Client: The target is a DUF4314 domain-containing protein from Bacillota.

Target sequence: MKLPSKEKLEYLRSFYARGRIVVLGEMKDAQAPPPGTYGEIQGVDDAGNILVRWDNGSCLSLILDVDTFFIVKHRPEDIGK

Starting antibody Fv: VH: QVQLQESGPGLVKPSETLSLTCTVSGFSISDYWWHWVRQAPGKGLEWLGVILYTGILYYNTPFTSRLTISVDTSKNQFSLKLSSVTAADTAVYYCARMSGGALEHWGQGTLVTVSS VL: EIVLTQSPDFQSVTPKEKVTITCRASQSVVSALHWYQQKPDQSPKLLIKHASTLESGIPSRFSGSGSGTDFTLTINSLEAEDAATYYCQQGPTVEFTFGQGTKLEIK

Folding the sequences together gives this model.
Amino acid sequence: MKLPSKEKLEYLRSFYARGRIVVLGEMKDAQAPPPGTYGEIQGVDDAGNILVRWDNGSCLSLILDVDTFFIVKHRPEDIGK
Amino acid sequence: QVQLQESGPGLVKPSETLSLTCTVSGFSISDYWWHWVRQAPGKGLEWLGVILYTGILYYNTPFTSRLTISVDTSKNQFSLKLSSVTAADTAVYYCARMSGGALEHWGQGTLVTVSS
Amino acid sequence: EIVLTQSPDFQSVTPKEKVTITCRASQSVVSALHWYQQKPDQSPKLLIKHASTLESGIPSRFSGSGSGTDFTLTINSLEAEDAATYYCQQGPTVEFTFGQGTKLEIK
Repeated sequence: MKLPSKEKLEYLRSFYARGRIVVLGEMKDAQAPPPGTYGEIQGVDDAGNILVRWDNGSCLSLILDVDTFFIVKHRPEDIGK
Repeated sequence: QVQLQESGPGLVKPSETLSLTCTVSGFSISDYWWHWVRQAPGKGLEWLGVILYTGILYYNTPFTSRLTISVDTSKNQFSLKLSSVTAADTAVYYCARMSGGALEHWGQGTLVTVSS
Repeated sequence: EIVLTQSPDFQSVTPKEKVTITCRASQSVVSALHWYQQKPDQSPKLLIKHASTLESGIPSRFSGSGSGTDFTLTINSLEAEDAATYYCQQGPTVEFTFGQGTKLEIK
């Protein structure tokens, strides 16, 4: 079984907090958003996957250590505000 | 087989602009994130910035006023310009491709010396 | 900015021995910690990604462990060709950083 411990989940949920902005690097899924798509973290599920609301309308989760993504401070349109 | 090759002048005068191009072969630049990293002689690796083929980019904060990274998808190349250089900018400059969250492919590096 | 501090800066090592290199992050990087080997006059080479995943083509004597702030690279039975400088790198947050490096030399 590959489910994370309660301690690991609490840590992941603290680090990948709701509201943080990510940009997609790479996701190997036929339904994946294009690289460079921004999204907002919604939380972390019980399997340790990162729930994201992508700006293109996708709801695919990020799989930690498999999918490539980066936490960023802002979307590009928010820079200079 | 993915290959990256840095090219550009090896000698740049102080206060001028350092300009390098990374030529990518064996793979399309349109699929990945592309990095510049440098290493001053006898020193460690220093990340400079990253660009996506669409033009999305991030710079290492100390370099934001001097650094321009750009991409030319038609030539399968990406480039670096660093303005107002000093001796502290003397380094080997590497281009690299990110895959799986890490820098899996590196160019061979090119030494740029800043000297009068 | 996330600062990565490696230990030791330098180590003189004997073939066949176990070698351990550490990397400590100033803030948690979860598991987004990668290890590189750089031999003299060569480009860096990726060894381990995501703290513990061995890159294809890298000998199994290399391994990585850790999460959060404390990470370890282990060379289980050192070979002469492993004389190099080793770097850790973090990447969950943009403005990626490298550790200062650990140089291994053969006695």

Every structure and binding effect discussed here is computed rather than measured.

Numbering sequentially along each chain, the first trial puts tyrosine in place of VH Gly100. What happens?

Consultant: This CDR-H3 glycine only grazes target Glu26 and Thr68. With tyrosine, computed binding is essentially unchanged. The ring lies against target Lys28 and hydrogen-bonds to it, apparently for little net benefit. The starting design remains the current lead.

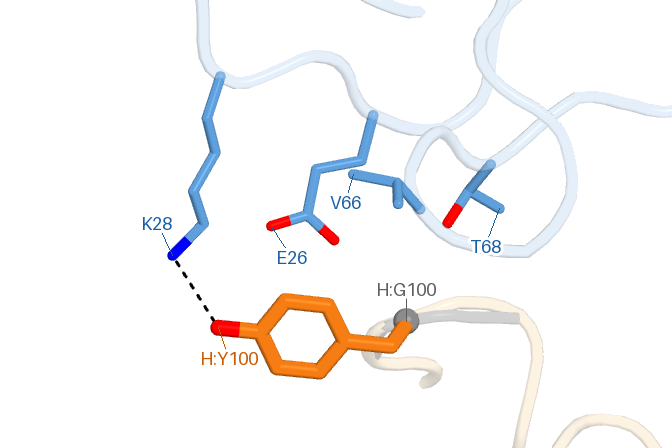
Tyrosine in place of VH Gly100, with the old residue gray, the new one orange, and target Glu26, Lys28 and Thr68 blue. The close-ups each come from a single predicted structure, whose polar contacts are dashed; the discussion ignores those that don't recur across predictions.

Client: What about asparagine in place of VH Tyr58, together with lysine in place of VH Ser99?

Consultant: Tyr58, in CDR-H2, hydrogen-bonds to target Tyr38 and rests on target Val72, while Ser99 in CDR-H3 brushes target Glu26. The pair is expected to hurt. No reliable bound arrangement emerges, so the new contacts are unknown. Losing the aromatic ring may matter, but neither edit can be singled out.

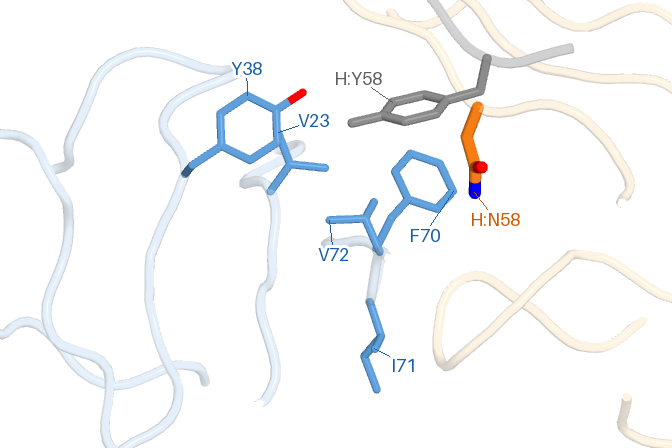
Asparagine in place of VH Tyr58, shown with target Tyr38, Phe70 and Val72.

Client: And phenylalanine in place of VH Trp33, with isoleucine in place of VL Val30?

Consultant: Trp33 in CDR-H1 covers target Val23, Gly25 and Gly36, hydrogen-bonding to the Gly25 backbone. Val30 in CDR-L1 sits among target Tyr11, Phe15 and Tyr16. This variant is predicted to bind worse, and its placement is uncertain. Phenylalanine lacks tryptophan's hydrogen-bond donor and isoleucine adds bulk, so either could be responsible.

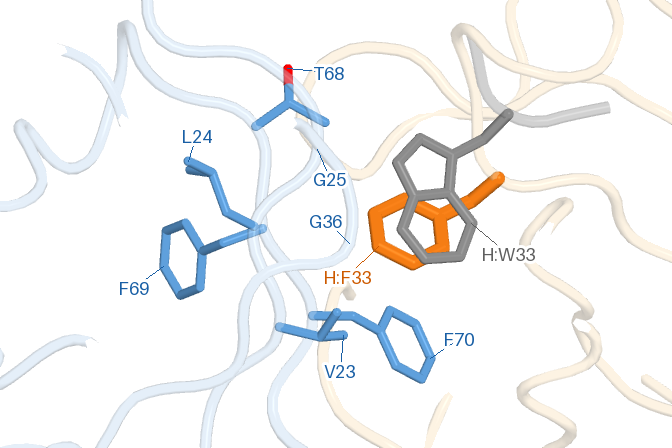
Phenylalanine in place of VH Trp33, with target Val23, Gly25 and Gly36.

Client: How does valine in place of VL Ser31 fare?

Consultant: The CDR-L1 serine forms a hydrogen bond with target Asp65. Computed binding goes down. Valine makes only glancing contact with target Lys8 and Leu64, which probably cannot compensate for taking a hydroxyl partner away from the aspartate.

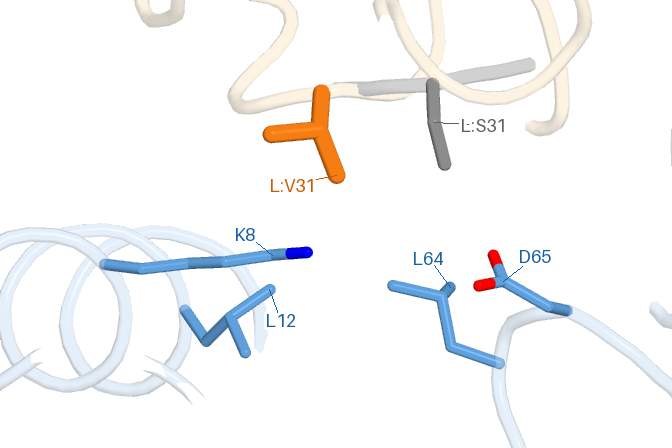
Valine in place of VL Ser31, with target Lys8, Leu64 and Asp65.

Client: What does threonine in place of VH Tyr32 do?

Consultant: This CDR-H1 tyrosine has no consistent contact with the target, and the edit is predicted to be roughly neutral. Threonine makes none either. Elsewhere, VH Tyr58 picks up target Val23, while VH Gly101 loses its backbone hydrogen bond to target Thr68 and VL Val94 leaves target Phe70. The edit is not kept.

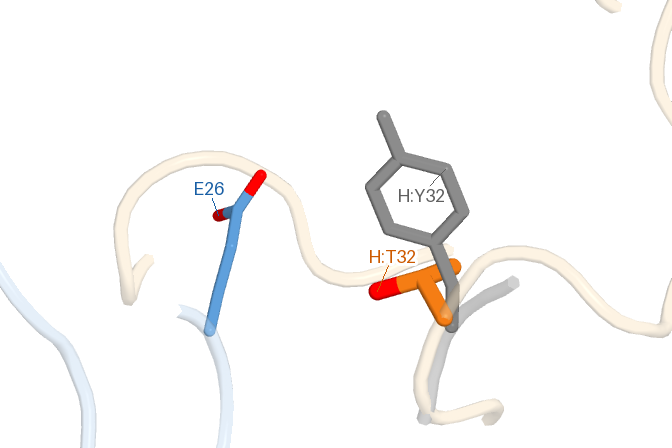
Threonine in place of VH Tyr32, shown with target Glu26.

Client: What about alanine in place of VL Val94?

Consultant: Val94 in CDR-L3 presses against target Phe70 and Val72, and its backbone hydrogen-bonds to that of target Ile71. The result is a large predicted gain, making this the current lead. Alanine only skims those residues, while neighbouring VL Thr93 now leans on target Ile71. The contacts alone do not explain such a gain. Perhaps removing a branched side chain lets the loop settle more comfortably against the target strand.

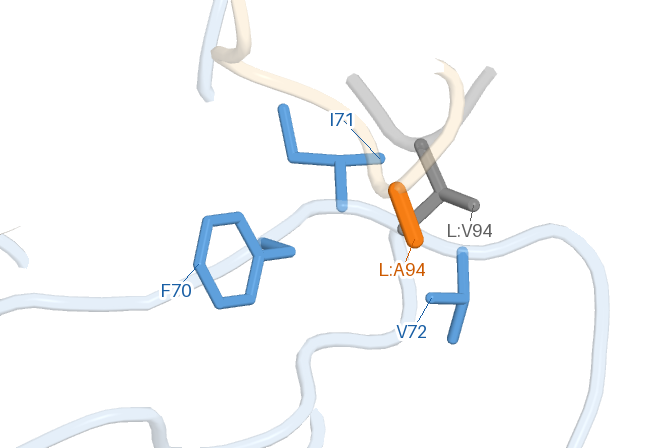
Alanine in place of VL Val94, with target Phe70, Ile71 and Val72.

Client: And methionine in place of VH Tyr58?

Consultant: The tyrosine still hydrogen-bonds to target Tyr38 and touches target Val72. Replacing it is expected to reduce affinity sharply. Methionine contacts target Phe70 instead. VL contacts shift too: Val30 gains target Leu12 but loses a backbone hydrogen bond to target Tyr11, and Pro92 trades target Phe15 for Phe70. The tyrosine's ring and hydroxyl may help hold the whole interface in register.

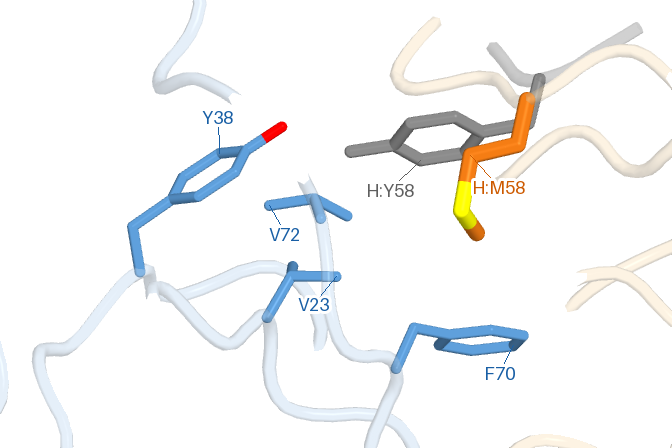
Methionine in place of VH Tyr58, with target Tyr38, Phe70 and Val72.

Client: How about tryptophan in place of VH Ile56?

Consultant: Ile56 in CDR-H2 lies against target Gly36. The variant is predicted to bind far worse, with no dependable model of the complex. Contact with a glycine means a close approach to the target's backbone, so there may be no room for an indole.

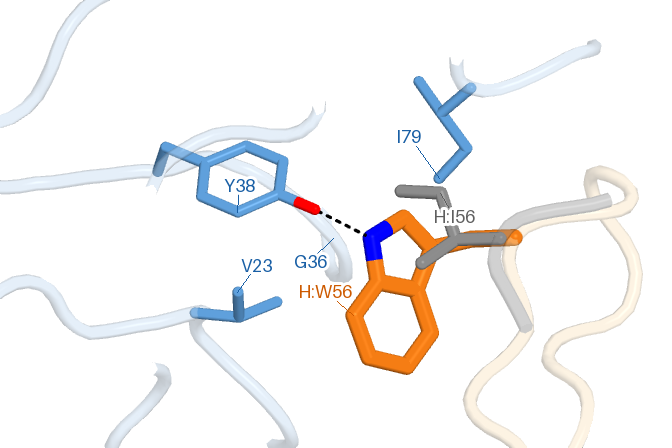
Tryptophan in place of VH Ile56, with target Val23, Gly36 and Tyr38.

Client: What comes of methionine in place of VL Ser28, plus glutamate in place of VL Thr93?

Consultant: Ser28 in CDR-L1 touches target Tyr11 and Phe15 and hydrogen-bonds to that tyrosine, while Thr93 in CDR-L3 rests on target Ile71. Together the edits give a predicted loss. Methionine keeps the Tyr11 contact without the bond, and glutamate meets target Phe69.

VH Trp33 and Val50 gain contact with target Phe70, and VH Tyr58 with target Val23. However, VL Val30 loses its backbone bond to target Tyr11, and VL Pro92 leaves target Phe15. A looser hold on that helix is a plausible cause, though the edits cannot be separated.

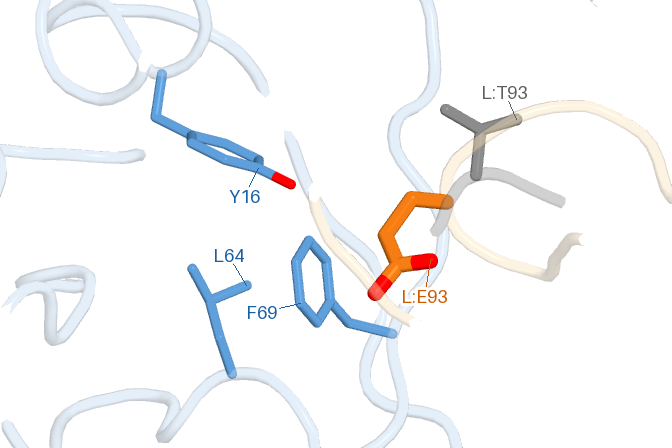
Glutamate in place of VL Thr93, with the old binder laid onto the new pose and target Tyr16, Leu64 and Phe69 shown.

Client: And tyrosine in place of VH Trp33?

Consultant: In the current lead, the tryptophan spans target Val23 and Gly25 and bonds to the Gly25 backbone. Computed binding goes down steeply, and the binder cannot be placed with confidence. Tyrosine can donate a hydrogen bond, so this result suggests that the indole's breadth and the position of its donor matter, beyond simply being aromatic.

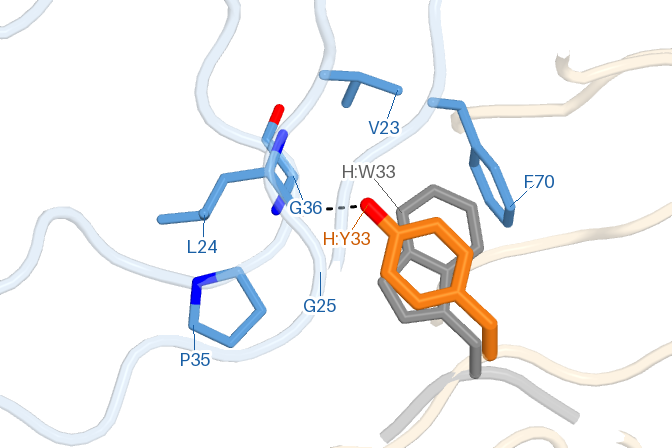
Tyrosine in place of VH Trp33, with target Val23, Leu24 and Gly25.

Client: What happens with tyrosine in place of VL His50?

Consultant: His50 in CDR-L2 sits against target Asp65. Predicted affinity stays about level. Tyrosine makes the same contact, suggesting that either ring serves here, and the current lead keeps its histidine.

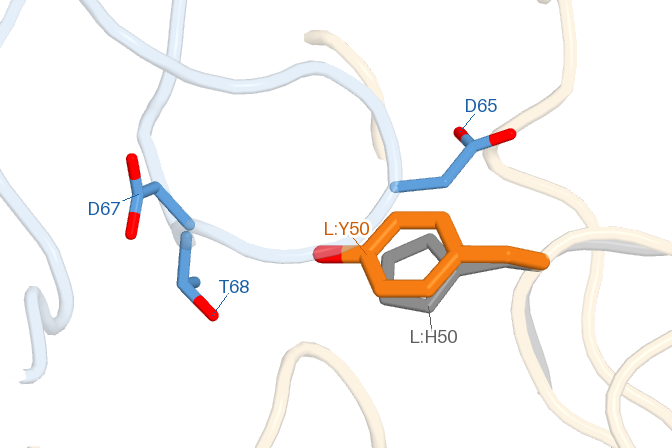
Tyrosine in place of VL His50, with target Asp65, Asp67 and Thr68.

Client: What about valine in place of VH Ile56, along with valine in place of VL Ala94?

Consultant: Ile56 contacts target Gly36, and Ala94 lightly touches target Phe70, Ile71 and Val72. The combination is expected to hurt badly. VH Val56 loses Gly36 and merely grazes target Tyr38, while VL Val94 presses on target Phe70. Undoing the earlier alanine edit probably contributes, but the cost of shortening VH Ile56 is not isolated.

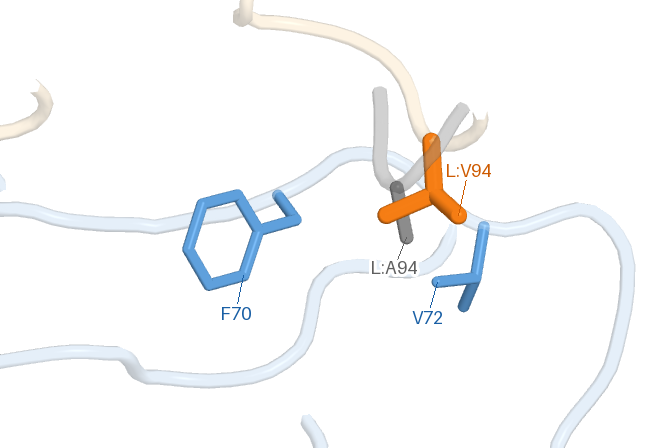
Valine in place of VL Ala94, with target Phe70 and Val72.

Client: How does leucine in place of VH Met98 fare?

Consultant: Met98 in CDR-H3 lies against target Phe70. Leucine is expected to enhance affinity, and it joins VL Ala94 in the current lead. It contacts the same ring, so no new partner explains the gain. A less flexible hydrophobic side chain may fit better or give up less freedom on binding.

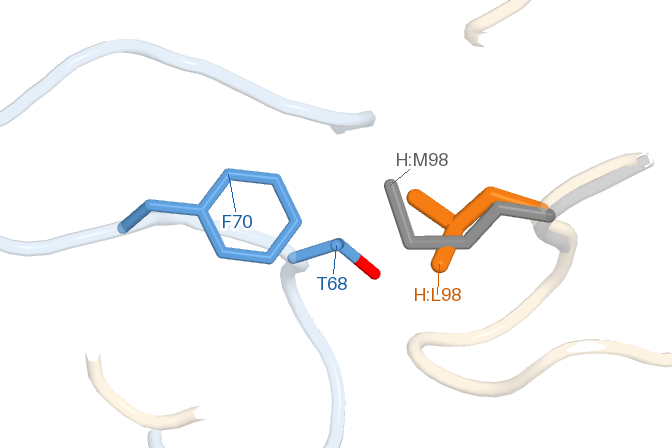
Leucine in place of VH Met98, with target Thr68 and Phe70.

Client: And tyrosine in place of VH Leu52?

Consultant: Leu52 in CDR-H2 rests on Pro35, in a target loop. This trial brings a large predicted loss. Tyrosine touches target Pro35 and Gly36 and even hydrogen-bonds to the Pro35 backbone, so the contacts do not account for the result. Accommodating the larger ring may cost more than those interactions return.

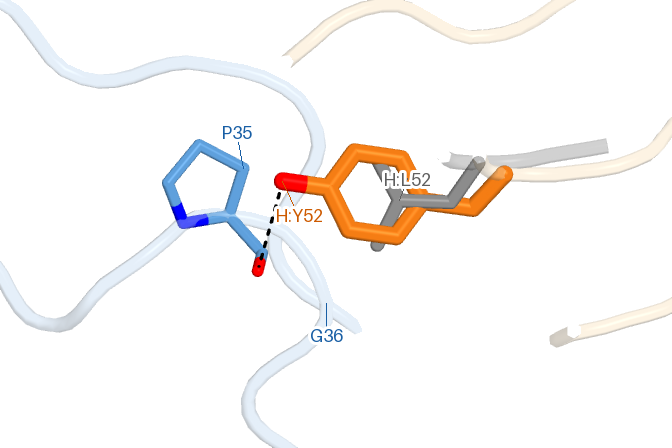
Tyrosine in place of VH Leu52, with target Pro35 and Gly36.

Client: What about glutamine in place of VH Glu104, with valine in place of VL Pro92?

Consultant: Glu104 in CDR-H3 has no lasting target contact. Pro92 in CDR-L3 touches target Phe15 and shares a backbone hydrogen bond with target Ile71. Computed binding goes up, and both edits enter the current lead. Valine preserves those interactions, and glutamine likewise has no steady partner. Removing a negative charge or relaxing proline's backbone constraint could help, but neither edit can claim the credit alone.

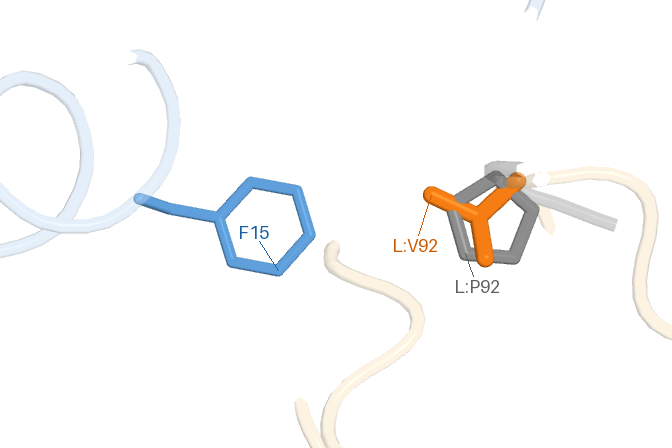
Valine in place of VL Pro92, shown with target Phe15.

Client: What follows from isoleucine in place of VL Val30 and lysine in place of VL Ala94?

Consultant: Val30 nestles among target Tyr11, Phe15 and Tyr16, and Ala94 now rests on target Phe70. This design is predicted to bind much worse. Isoleucine keeps the aromatic contacts and adds target Leu12 and Leu64, while lysine lies on target Val72 instead of Phe70. A long, charged residue probably suits this hydrophobic spot poorly. Still, isoleucine also appeared in an earlier unfavorable pair and may share the blame.

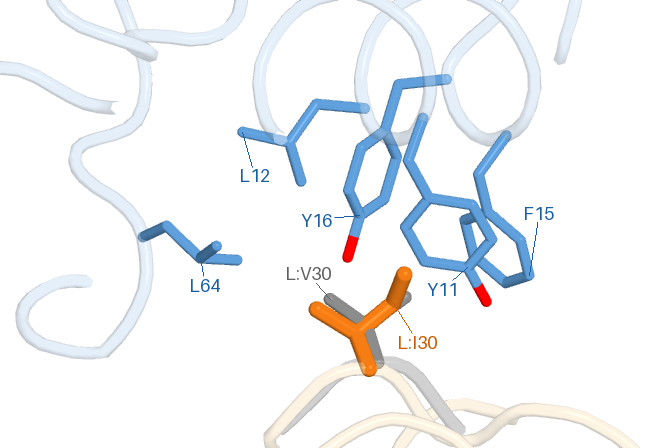
Isoleucine in place of VL Val30, with target Tyr11, Leu12, Phe15, Tyr16 and Leu64.

Client: And aspartate in place of VH Leu98?

Consultant: The leucine sits against target Phe70. Aspartate is expected to reduce affinity greatly. It scarcely reaches target Thr68 and Phe70, and the backbone hydrogen bonds from VH Gly100 to target Glu26 and from VH Gly101 to target Thr68 disappear. A short, charged group is probably a poor partner for the phenyl ring and may unsettle CDR-H3.

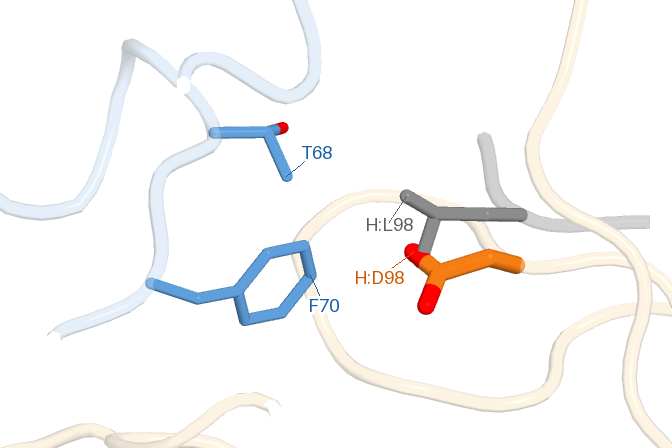
Aspartate in place of VH Leu98, with target Thr68 and Phe70.

Client: Which design comes out best overall?

Consultant: It carries leucine in place of VH Met98, glutamine in place of VH Glu104, valine in place of VL Pro92 and alanine in place of VL Val94. It is predicted to bind far better than the starting design, with a confidently modelled interface.

Final design: VH: QVQLQESGPGLVKPSETLSLTCTVSGFSISDYWWHWVRQAPGKGLEWLGVILYTGILYYNTPFTSRLTISVDTSKNQFSLKLSSVTAADTAVYYCARLSGGALQHWGQGTLVTVSS VL: EIVLTQSPDFQSVTPKEKVTITCRASQSVVSALHWYQQKPDQSPKLLIKHASTLESGIPSRFSGSGSGTDFTLTINSLEAEDAATYYCQQGVTAEFTFGQGTKLEIK

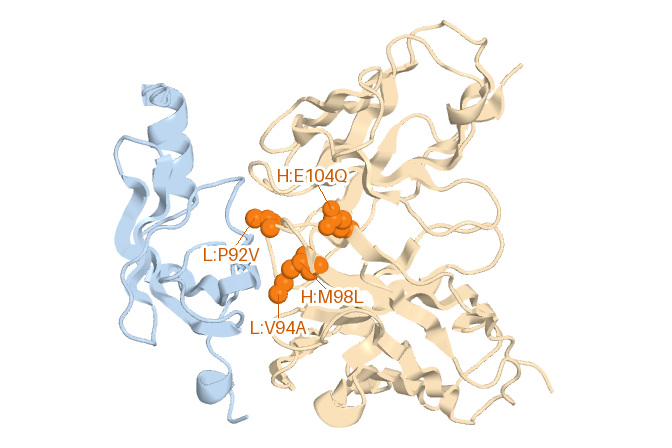
The whole final complex, with the target pale blue, the binder pale orange and the side chains that differ from the start as orange spheres.

Client: What does this target want from a binder?

Consultant: Around target Phe70, the predictions favor nonpolar side chains of well-matched size: leucine at VH 98 and a small alanine at VL 94, alongside the unchanged VL Phe96. VL Val92 touches target Phe15 and pairs with the target Ile71 backbone, although its predicted benefit is seen only together with VH Gln104.

On the surface formed by target Val23, Gly25, Pro35, Gly36 and Tyr38, they favor keeping VH Trp33 and Tyr58, whose rings combine packing with hydrogen bonds, and the medium-sized aliphatic VH Leu52 and Ile56. Near the target's Tyr11 helix and Asp65, they favor the compact VL Ser28, Val30 and Ser31, with the clearest evidence for Ser31. VL 50 accepts histidine or tyrosine.

The changes to avoid are aspartate at VH 98, large aromatics at VH 52 or 56, smaller rings at VH 33, and losing the hydrogen-bonding side chains at VH 58 or VL 31. Extra bulk at VL 94 also looks unfavorable. In these predictions, adding contacts does not by itself improve binding, and the gains come from modest edits that largely keep the same target partners.